# Binder trials against a LysR-family transcriptional regulator from Neisseriales

Target, a LysR-family transcriptional regulator (possibly one domain of it): MKRTCPSIHELLAFEAVSRHLSIAQAADELCVTPSAVSRQISGLERFVGIRLLARHGRRFTLTHAGRLYLQRIQPALLALENATLDLIDGPQGGGTLSLASVPTFTTKWLIPRLSDFSRLHPGITLAFHRHVSGKQAQPIDVDAAIRYGNGVWPGVVSESITLRRFLLVGPPQGVDGMAPPRNPADLARQTVLQHQGEPSLWTEWAQIMQVPDLVPRPGPRFEHFGSLIRAVEAGMGYALVPVCLIEEELEQGRVAEPFPSAAILAQGHYLCYRPEQLESPVFEAFRSWILEEGARRRM

Starting binder, the first baseline: SPDFELEKKTSNKILDLVMEFVEAGDESKFQELQDKIAPIIREAAKHGIIAEVYLEGNVLNVIIQLIKDGKIKDNLRLQFVL

In silico complex, binder last:
Amino acid sequence: MKRTCPSIHELLAFEAVSRHLSIAQAADELCVTPSAVSRQISGLERFVGIRLLARHGRRFTLTHAGRLYLQRIQPALLALENATLDLIDGPQGGGTLSLASVPTFTTKWLIPRLSDFSRLHPGITLAFHRHVSGKQAQPIDVDAAIRYGNGVWPGVVSESITLRRFLLVGPPQGVDGMAPPRNPADLARQTVLQHQGEPSLWTEWAQIMQVPDLVPRPGPRFEHFGSLIRAVEAGMGYALVPVCLIEEELEQGRVAEPFPSAAILAQGHYLCYRPEQLESPVFEAFRSWILEEGARRRM
Amino acid sequence: SPDFELEKKTSNKILDLVMEFVEAGDESKFQELQDKIAPIIREAAKHGIIAEVYLEGNVLNVIIQLIKDGKIKDNLRLQFVL
């Protein structure tokens, strides 16, 4: 069969120049000379009979045909690279782990640590699916889930990732011109923001703080801790939040703990999996890493 | 190592933008995502950090590699099922 396809070197040169808009920078990336890159571009344009790049002095731009062609070849080049990496990293040292993870924990805690994971396990691909909400069962096509709750879900083993520490936080200057509360009882005069998924959080905290009769002023409810934290930053009120989700904001002074408020509560982030998942070396590598990372005290 | 720290910083920048796109749930915004990450990718490439972000069906793929002396020294591979 005769195939109509430019050389891989021609396609790589075109793709790199399209990103850099510079032959010199593309050559640096590809570890070849600028003249080699220029020759590959000329060869490609000769092969297809169409100009893909236009020169305007020192600048390059994609022609209309070049833009359309790039949109088609870029996924193809990446697919070839991924197929090669999958072969090299395949079943002996790698594989794909499918996760459903709550968004705020994923964004604020997990993702900033993933480069450390990739250094230890370069052959493992983490595939993020939609998170599993409420009391719903973990989907069959998900190897593990990271969930917020009390650690009890149907059909899975659950292991606490973090120390389940919560802090009361608010804007450093207070809310609506009122000074920050100096003790737990002062919260009765303050607006509190609530996480919609767990209404007992304040009751448990109030017991630990020895103010069981505390009835805070109700404020807005938030489905996600991410939105709740942004509302605190915006000056809307005070909130109980997991320490693992607010470390950056505390360090940067965007929120503050107005008085000693730390409590270990029953709610937290859990790694959830069916027991047979422990037979997977890919899962066991991730499990061991995330539990060790979560046990590490940062604050 | 300075190379691993730069890779981590680059990865965090790209993944912040990726997570905004994923959470928005609007695949029509993919070109906008590509436009935002392009200068980050371009700068990173000067330091041997090659990043690739592409859609394959409903799966957003993110690959970030540290390449030194022609060898892959780190290889972060993530997928986001949209």

Every structure and every binding outcome below was computed; nothing was measured.

## Trial 1: I41M/I72F

Two binder isoleucines were changed. I41, in helix 2, only grazed target R19, and I72, in strand 3, had no lasting contact with the target. The mutations made one side chain longer and more flexible (I41→M) and the other larger and aromatic (I72→F).

With I41M/I72F, the binder was predicted to bind the target far less tightly, so the baseline was kept. The model found no reliable placement for this variant, which leaves no new contacts to read. The old contacts were too slight to explain so large a drop.

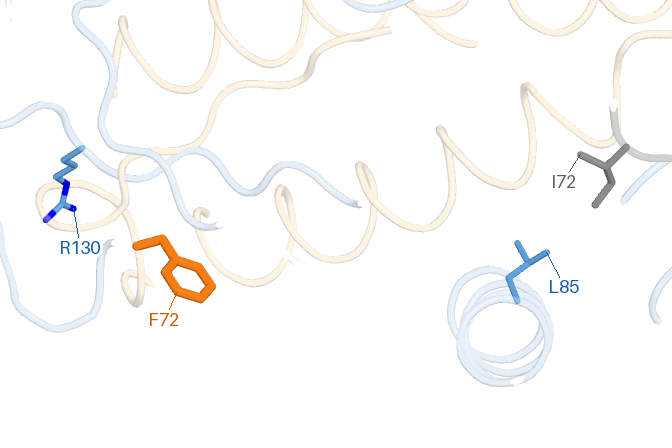
Close-up of I72F, with the variant laid onto the earlier design's pose: old side chain gray, new one orange, and target residues L85 and R130 blue. Here and below, any dashes link polar atoms that lie close in one sampled model; the text counts only contacts that most of the models share.

## Trial 2: R42I/Q79E

R42, in helix 2 of the binder, lightly touched target R19 and H20. Q79, in strand 3, did much more: its side chain lay against target T125 and A127, while its backbone paired with L126 and F128 of a target strand. R42→I removed a positive charge, and Q79→E replaced a neutral amide with a negative charge.

The complex formed by the target and the binder bearing R42I/Q79E was predicted to be far looser than with the baseline, which stayed in place. Again the modelled pose could not be trusted. A charge at position 79, next to the nonpolar A127, may have been unwelcome, but the two mutations were not separated.

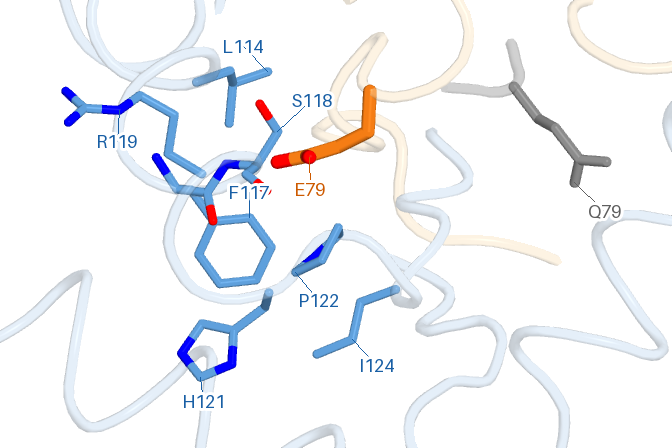
Close-up of Q79E, with the variant laid onto the earlier design's pose, near target residues S118, R119, P122 and I124.

## Trial 3: I41K/L82I

Position 41 was changed again, this time to a long, positively charged side chain. I41 still only brushed target R19. L82, in the loop at the binder's C-terminal end, had no steady contact, and L82→I merely rearranged a nonpolar side chain of the same size.

The I41K/L82I variant's predicted affinity for the target increased, and it became the new baseline. Neither new residue settled against the target. The changes appeared elsewhere: A45 now lay against target R19, E52 hydrogen-bonded to Q74 and I72 rested on E81, while R77 lost its hydrogen bond to T125. These contacts do not show how the two mutations helped.

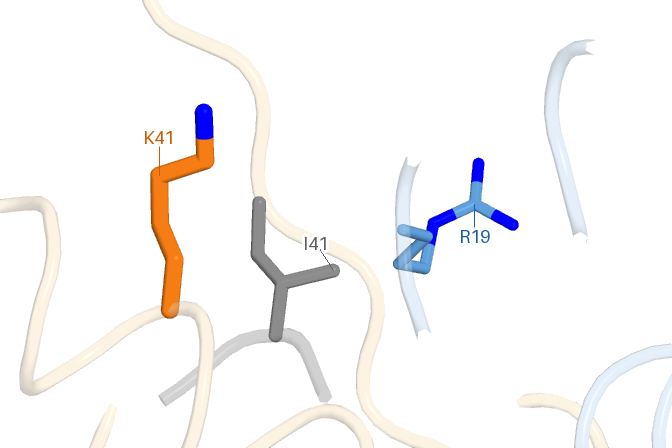
Close-up of I41K beside target R19.

## Trial 4: E56F/L78V

E56, in strand 1 of the binder, made slight contact with target P75. The binder's L78, in strand 3, sat against two target leucine residues, L114 and L126. E56→F exchanged a negative charge for an aromatic ring, and L78→V shortened a nonpolar side chain.

With E56F/L78V, the binder was predicted to bind the target far less tightly, and the baseline was unchanged. No dependable pose emerged. Valine is smaller than leucine and probably filled the space beside L114 and L126 less well, though E56F may share the blame.

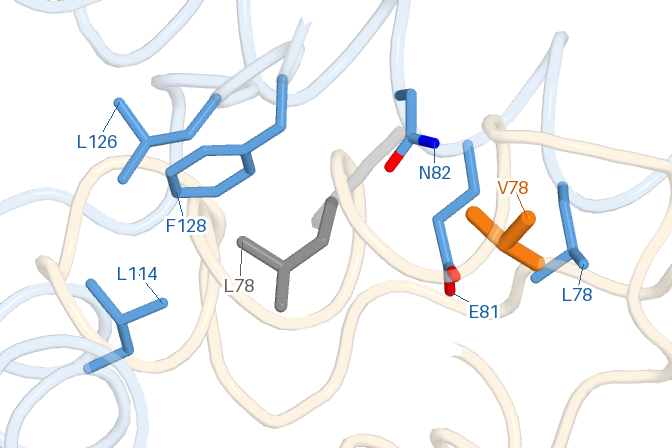
Close-up of L78V in the binder, with the variant laid onto the earlier design's pose, near target residues L78, L114, L126 and F128.

## Trial 5: A44G/E56K

A44, in helix 2 of the binder, had no steady contact with the target, and A44→G removed its small side chain. At position 56, E56 still did little more than touch target P75; E56→K reversed its charge.

The complex formed by the target and the binder bearing A44G/E56K was predicted to be tighter than with the baseline, and this variant was carried forward. K56 reached target E81, resting against it and forming a salt bridge. That pairing of opposite charges is a likely source of the gain, although A44G was tested alongside it.

The binder also shifted on the target. V59 came to rest on target L78, R77 regained its hydrogen bond to T125, and Q79 formed one with N82. In exchange, A45 and I50 left R19, and E52 lost its hydrogen bond to Q74.

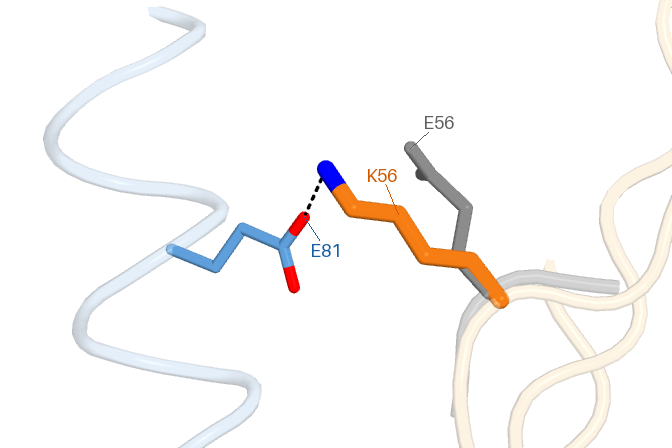
Close-up of E56K near target E81, with the old binder laid onto the new pose.

## Trial 6: L76F/Q79M

Both mutations fell in strand 3. L76 lay against target L114 and S118. Q79 hydrogen-bonded to N82, lay against T125 and A127, and paired through its backbone with L126 and F128. L76→F added an aromatic ring, and Q79→M replaced an amide with a flexible, mostly nonpolar chain.

The L76F/Q79M variant's predicted affinity for the target decreased greatly, so the baseline stood. Yet F76 kept the old contacts and added S115, while M79 kept its strand pairing and added L85. The hydrogen bond to N82 was gone, as was the one from E23 to T107. D74 exchanged its contacts with S118 for a salt bridge with R119, and the binder's L78 gained contact with F128. This mixed picture does not account for the size of the drop.

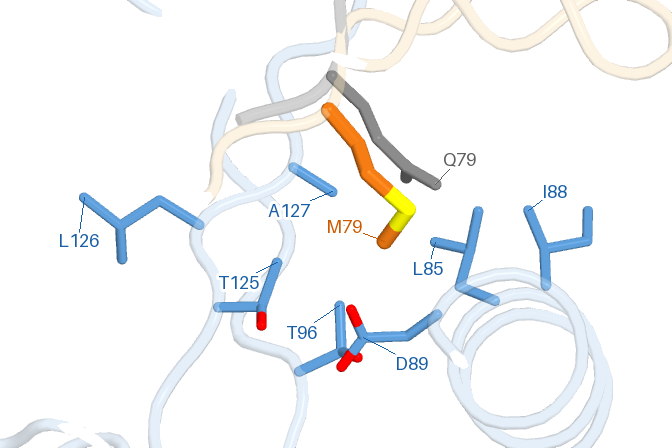
Close-up of Q79M near target residues L85, T125, L126 and A127.

## Trial 7: E7F/D74F

E7, in helix 1 of the binder, had no steady contact. D74, at the start of the pairing stretch of strand 3, was busier: it hydrogen-bonded to target S118 and to the backbone of R119, and lay against both residues. E7→F and D74→F each replaced a negative charge with a large aromatic ring.

With E7F/D74F, the binder was predicted to bind the target more tightly, and it became the new baseline. F74 gave up both hydrogen bonds but still lay against R119, and F7 lightly touched S115 and S118. Nearby, F4 gained contact with S115 and D116, and K8 with S115. R77 lost its contact with G123 and its hydrogen bond to T125. The added nonpolar surface around S115 and R119 may have outweighed the lost polar contacts; the two mutations cannot be told apart.

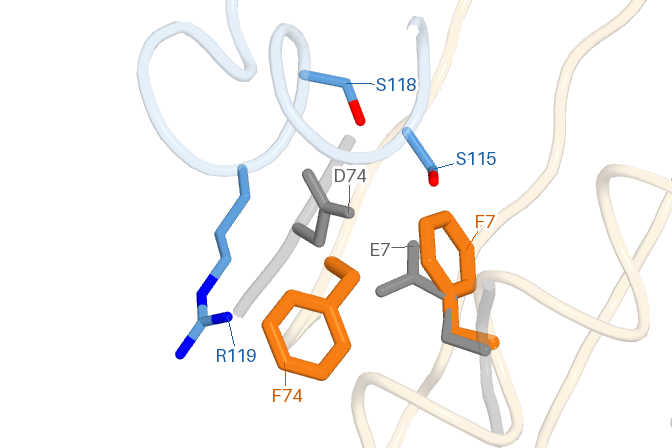
Close-up of D74F and E7F near target residues S115, S118 and R119.

## Trial 8: F4W/Q79L

F4, in helix 1, lay against target S115, D116 and R119. Q79 still hydrogen-bonded to N82, rested on T125 and A127, and paired with L126 and F128. F4→W enlarged the aromatic side chain, and Q79→L removed the amide.

The complex formed by the target and the binder bearing F4W/Q79L was predicted to be about as tight as with the baseline, which was retained. W4 touched the same three residues as F4. L79 kept its packing and strand pairing but lost the bond to N82. K8's packing on S115, N12's hydrogen bond to the backbone of P112 and L76's contact with L114 also disappeared. Tryptophan probably serves here because it too is large and aromatic.

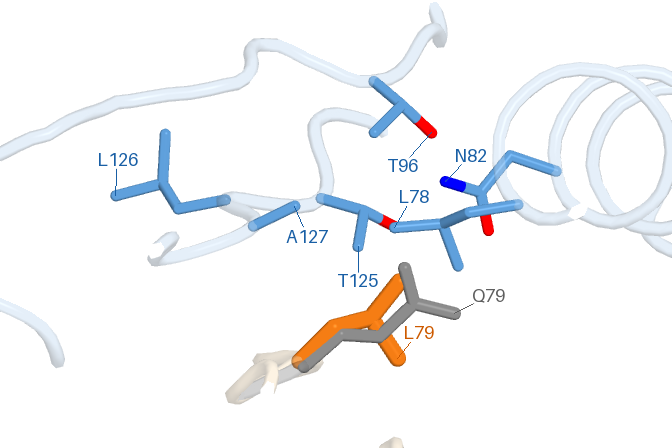
Close-up of Q79L near target residues N82, T125, L126 and A127.

## Trial 9: F7K/N58D

F7 made light contact with target S115 and S118. N58, in a binder loop, lay against R19 and Q74. F7→K put a positive charge in place of the ring, and N58→D introduced a negative charge at nearly unchanged size.

The F7K/N58D variant's predicted affinity for the target decreased greatly, and the baseline was kept. K7 touched the same serines as lightly as before, but D58 had no steady contact. The pose moved: F4 lost D116, N12 lost its bond to the backbone of P112, and K56 no longer packed on E81. R77 gained a salt bridge with D86 and a hydrogen bond to the backbone of G123. Charge alone would have favored aspartate near R19, so simple attraction does not explain this result.

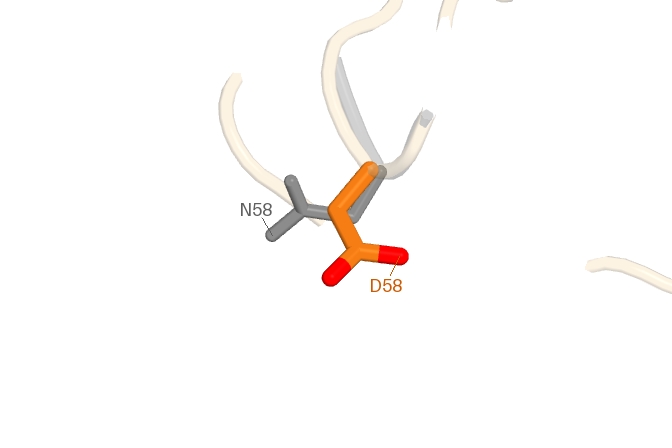
Close-up of N58D, with the old binder laid onto the new pose and no target residue close enough to be drawn.

## Trial 10: G57Q/V81Q

G57, in the same binder loop, slightly touched target R19 and E29. V81, near the end of strand 3, paired through its backbone with F128 and lay against H129. Both became glutamine, which is far larger than glycine and more polar than valine.

With G57Q/V81Q, the binder was predicted to bind the target far less tightly, leaving the baseline as it was. No trustworthy pose was obtained. The extra bulk at 57 or the polar side chain at 81 could be responsible, and this trial cannot say which.

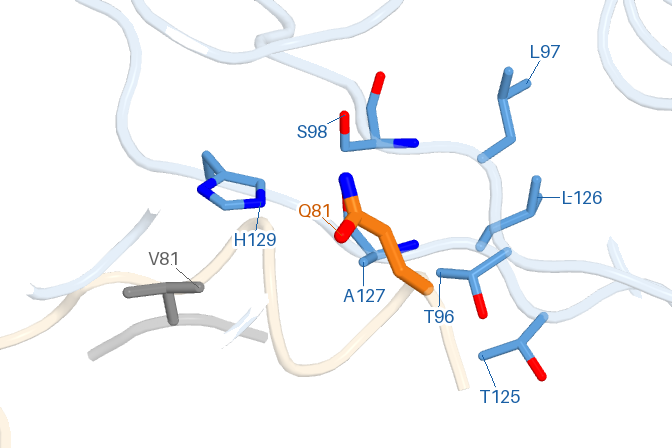
Close-up of V81Q, with the variant laid onto the earlier design's pose, near target residues T125, A127 and H129.

## Trial 11: P2K/I82L

P2, near the start of the binder, had no steady contact. I82, the last residue, had by now gained a hydrogen bond from its backbone to target R130. P2→K added a positive charge, and I82→L restored the starting residue.

The complex formed by the target and the binder bearing P2K/I82L was predicted to be no different from the baseline, which was kept. K2 remained without steady contact, and L82 kept the bond to R130. That bond comes from the backbone, which likely explains why the side chain mattered little.

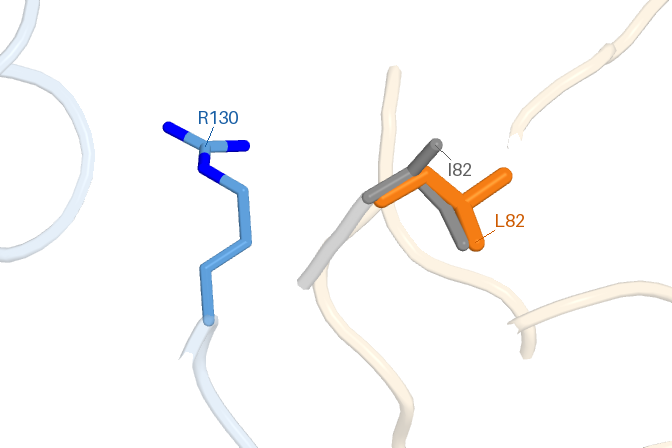
Close-up of I82L near target R130.

## Trial 12: L15V/R77Q

L15, in helix 1, lay against target I111. R77, in strand 3, rested on T125 and paired through its backbone with L126. L15→V shortened a nonpolar side chain, and R77→Q removed a positive charge.

The L15V/R77Q variant's predicted affinity for the target decreased, so the baseline remained. Both new residues kept the listed contacts of the old ones. Elsewhere, N12 lost its bond to the backbone of P112, N58 its contact with R19, and Q79 its bond to N82. The smaller V15 may have covered I111 less fully, but R77Q could equally have contributed.

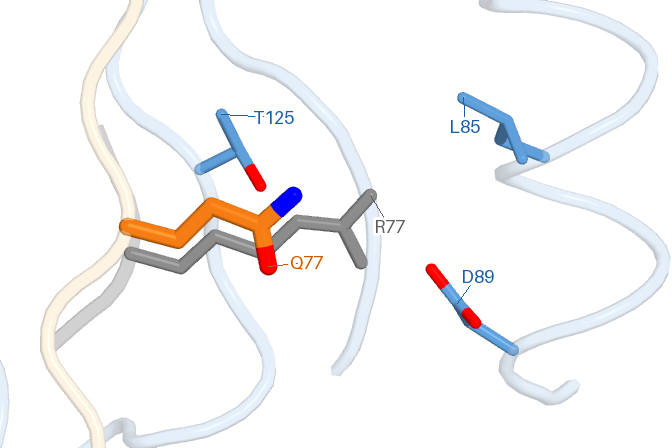
Close-up of R77Q near target residues L85, D89 and T125.

## Trial 13: Q79L/F80R

Q79→L returned, this time with a mutation at its neighbor. Q79 had the same contacts as before: N82, T125 and A127, plus pairing with L126 and F128. F80 lay against target I111 and F128, and F80→R put a long, charged side chain there.

With Q79L/F80R, the binder was predicted to bind the target far less tightly, and the baseline held. The pose was unreliable. Q79L had been tolerated alongside F4W, so suspicion falls on F80R: a positive charge is poorly suited to a nonpolar site formed by I111 and F128.

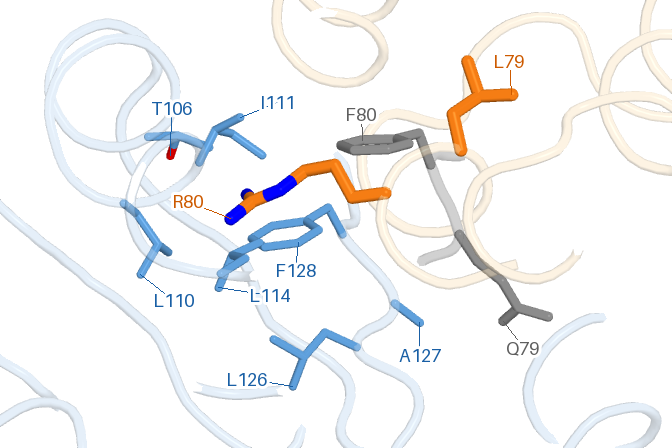
Close-up of Q79L and F80R, with the variant laid onto the earlier design's pose, near target residues I111, L114, A127 and F128.

## Trial 14: F74L/F80W

F74 lay against target R119, and F80 against I111 and F128. F74→L kept a nonpolar side chain but dropped the ring, while F80→W enlarged the ring system.

The complex formed by the target and the binder bearing F74L/F80W was predicted to be about as tight as with the baseline, which was not replaced. L74 still lay against R119, and W80 still covered I111 and F128. N12's bond to the backbone of P112, K56's packing on E81 and N58's contact with R19 were lost. Retained nonpolar bulk at both positions probably explains the steady result.

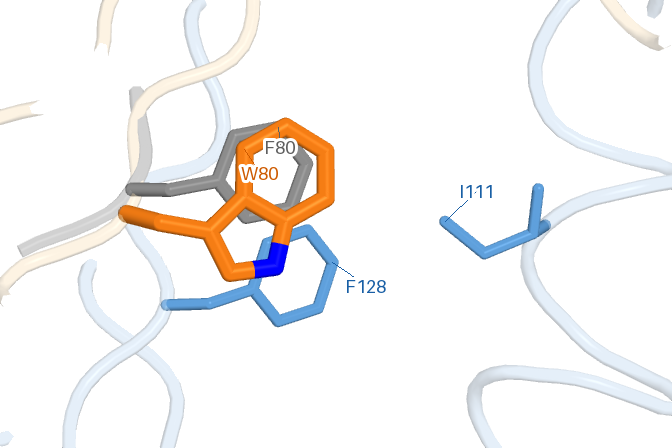
Close-up of F80W near target residues I111 and F128.

## The best design

The best design overall was the E7F/D74F variant from trial 7, which also carried I41K, L82I, A44G and E56K. It was predicted to bind far more tightly than the starting binder.

Final binder: SPDFELFKKTSNKILDLVMEFVEAGDESKFQELQDKIAPIKREGAKHGIIAEVYLKGNVLNVIIQLIKDGKIKFNLRLQFVI

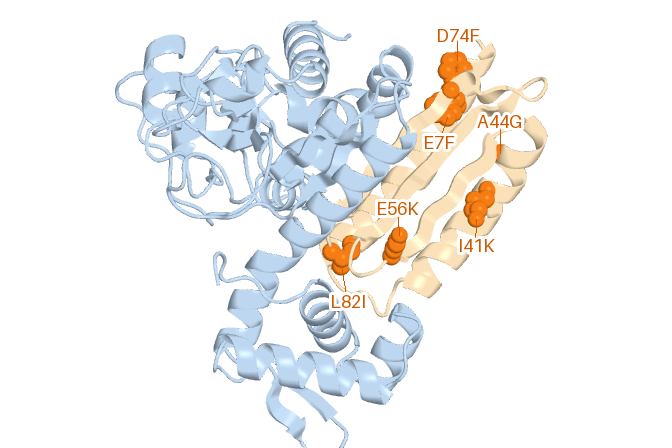
The whole final complex, target pale blue and binder pale orange, with the side chains that differ from the start shown as orange spheres.

## What this target wants from a binder

The predictions favor a binder strand, here residues 77 to 81, paired with the target strand around L126 and F128. Its side chains have different jobs. Position 78 favors leucine against target L114 and L126. Position 80 favors a large aromatic, phenylalanine or tryptophan, over I111 and F128, and arginine there looks like a poor choice. Position 79 accepts glutamine or leucine; glutamate and methionine appeared only in much weaker variants, each with a second mutation. Valine at 81 is the safer choice over glutamine, with the same caution.

At the strand's start, position 74 favors nonpolar bulk against R119, with phenylalanine and leucine predicted to do about equally well. In helix 1, a large aromatic at position 4 suits S115, D116 and R119, K8 offers a salt bridge to D116, and leucine at 15 seems preferable to valine against I111. At position 56, lysine can pair with E81.

What to avoid is charge in the nonpolar patch around I111 and F128, and shortened side chains where leucine already fills the space. The loop at G57 and N58 is best left alone, since both variants that altered it were predicted to be much weaker, though each carried another mutation. Position 82 tolerates either isoleucine or leucine, as its contact comes from the backbone.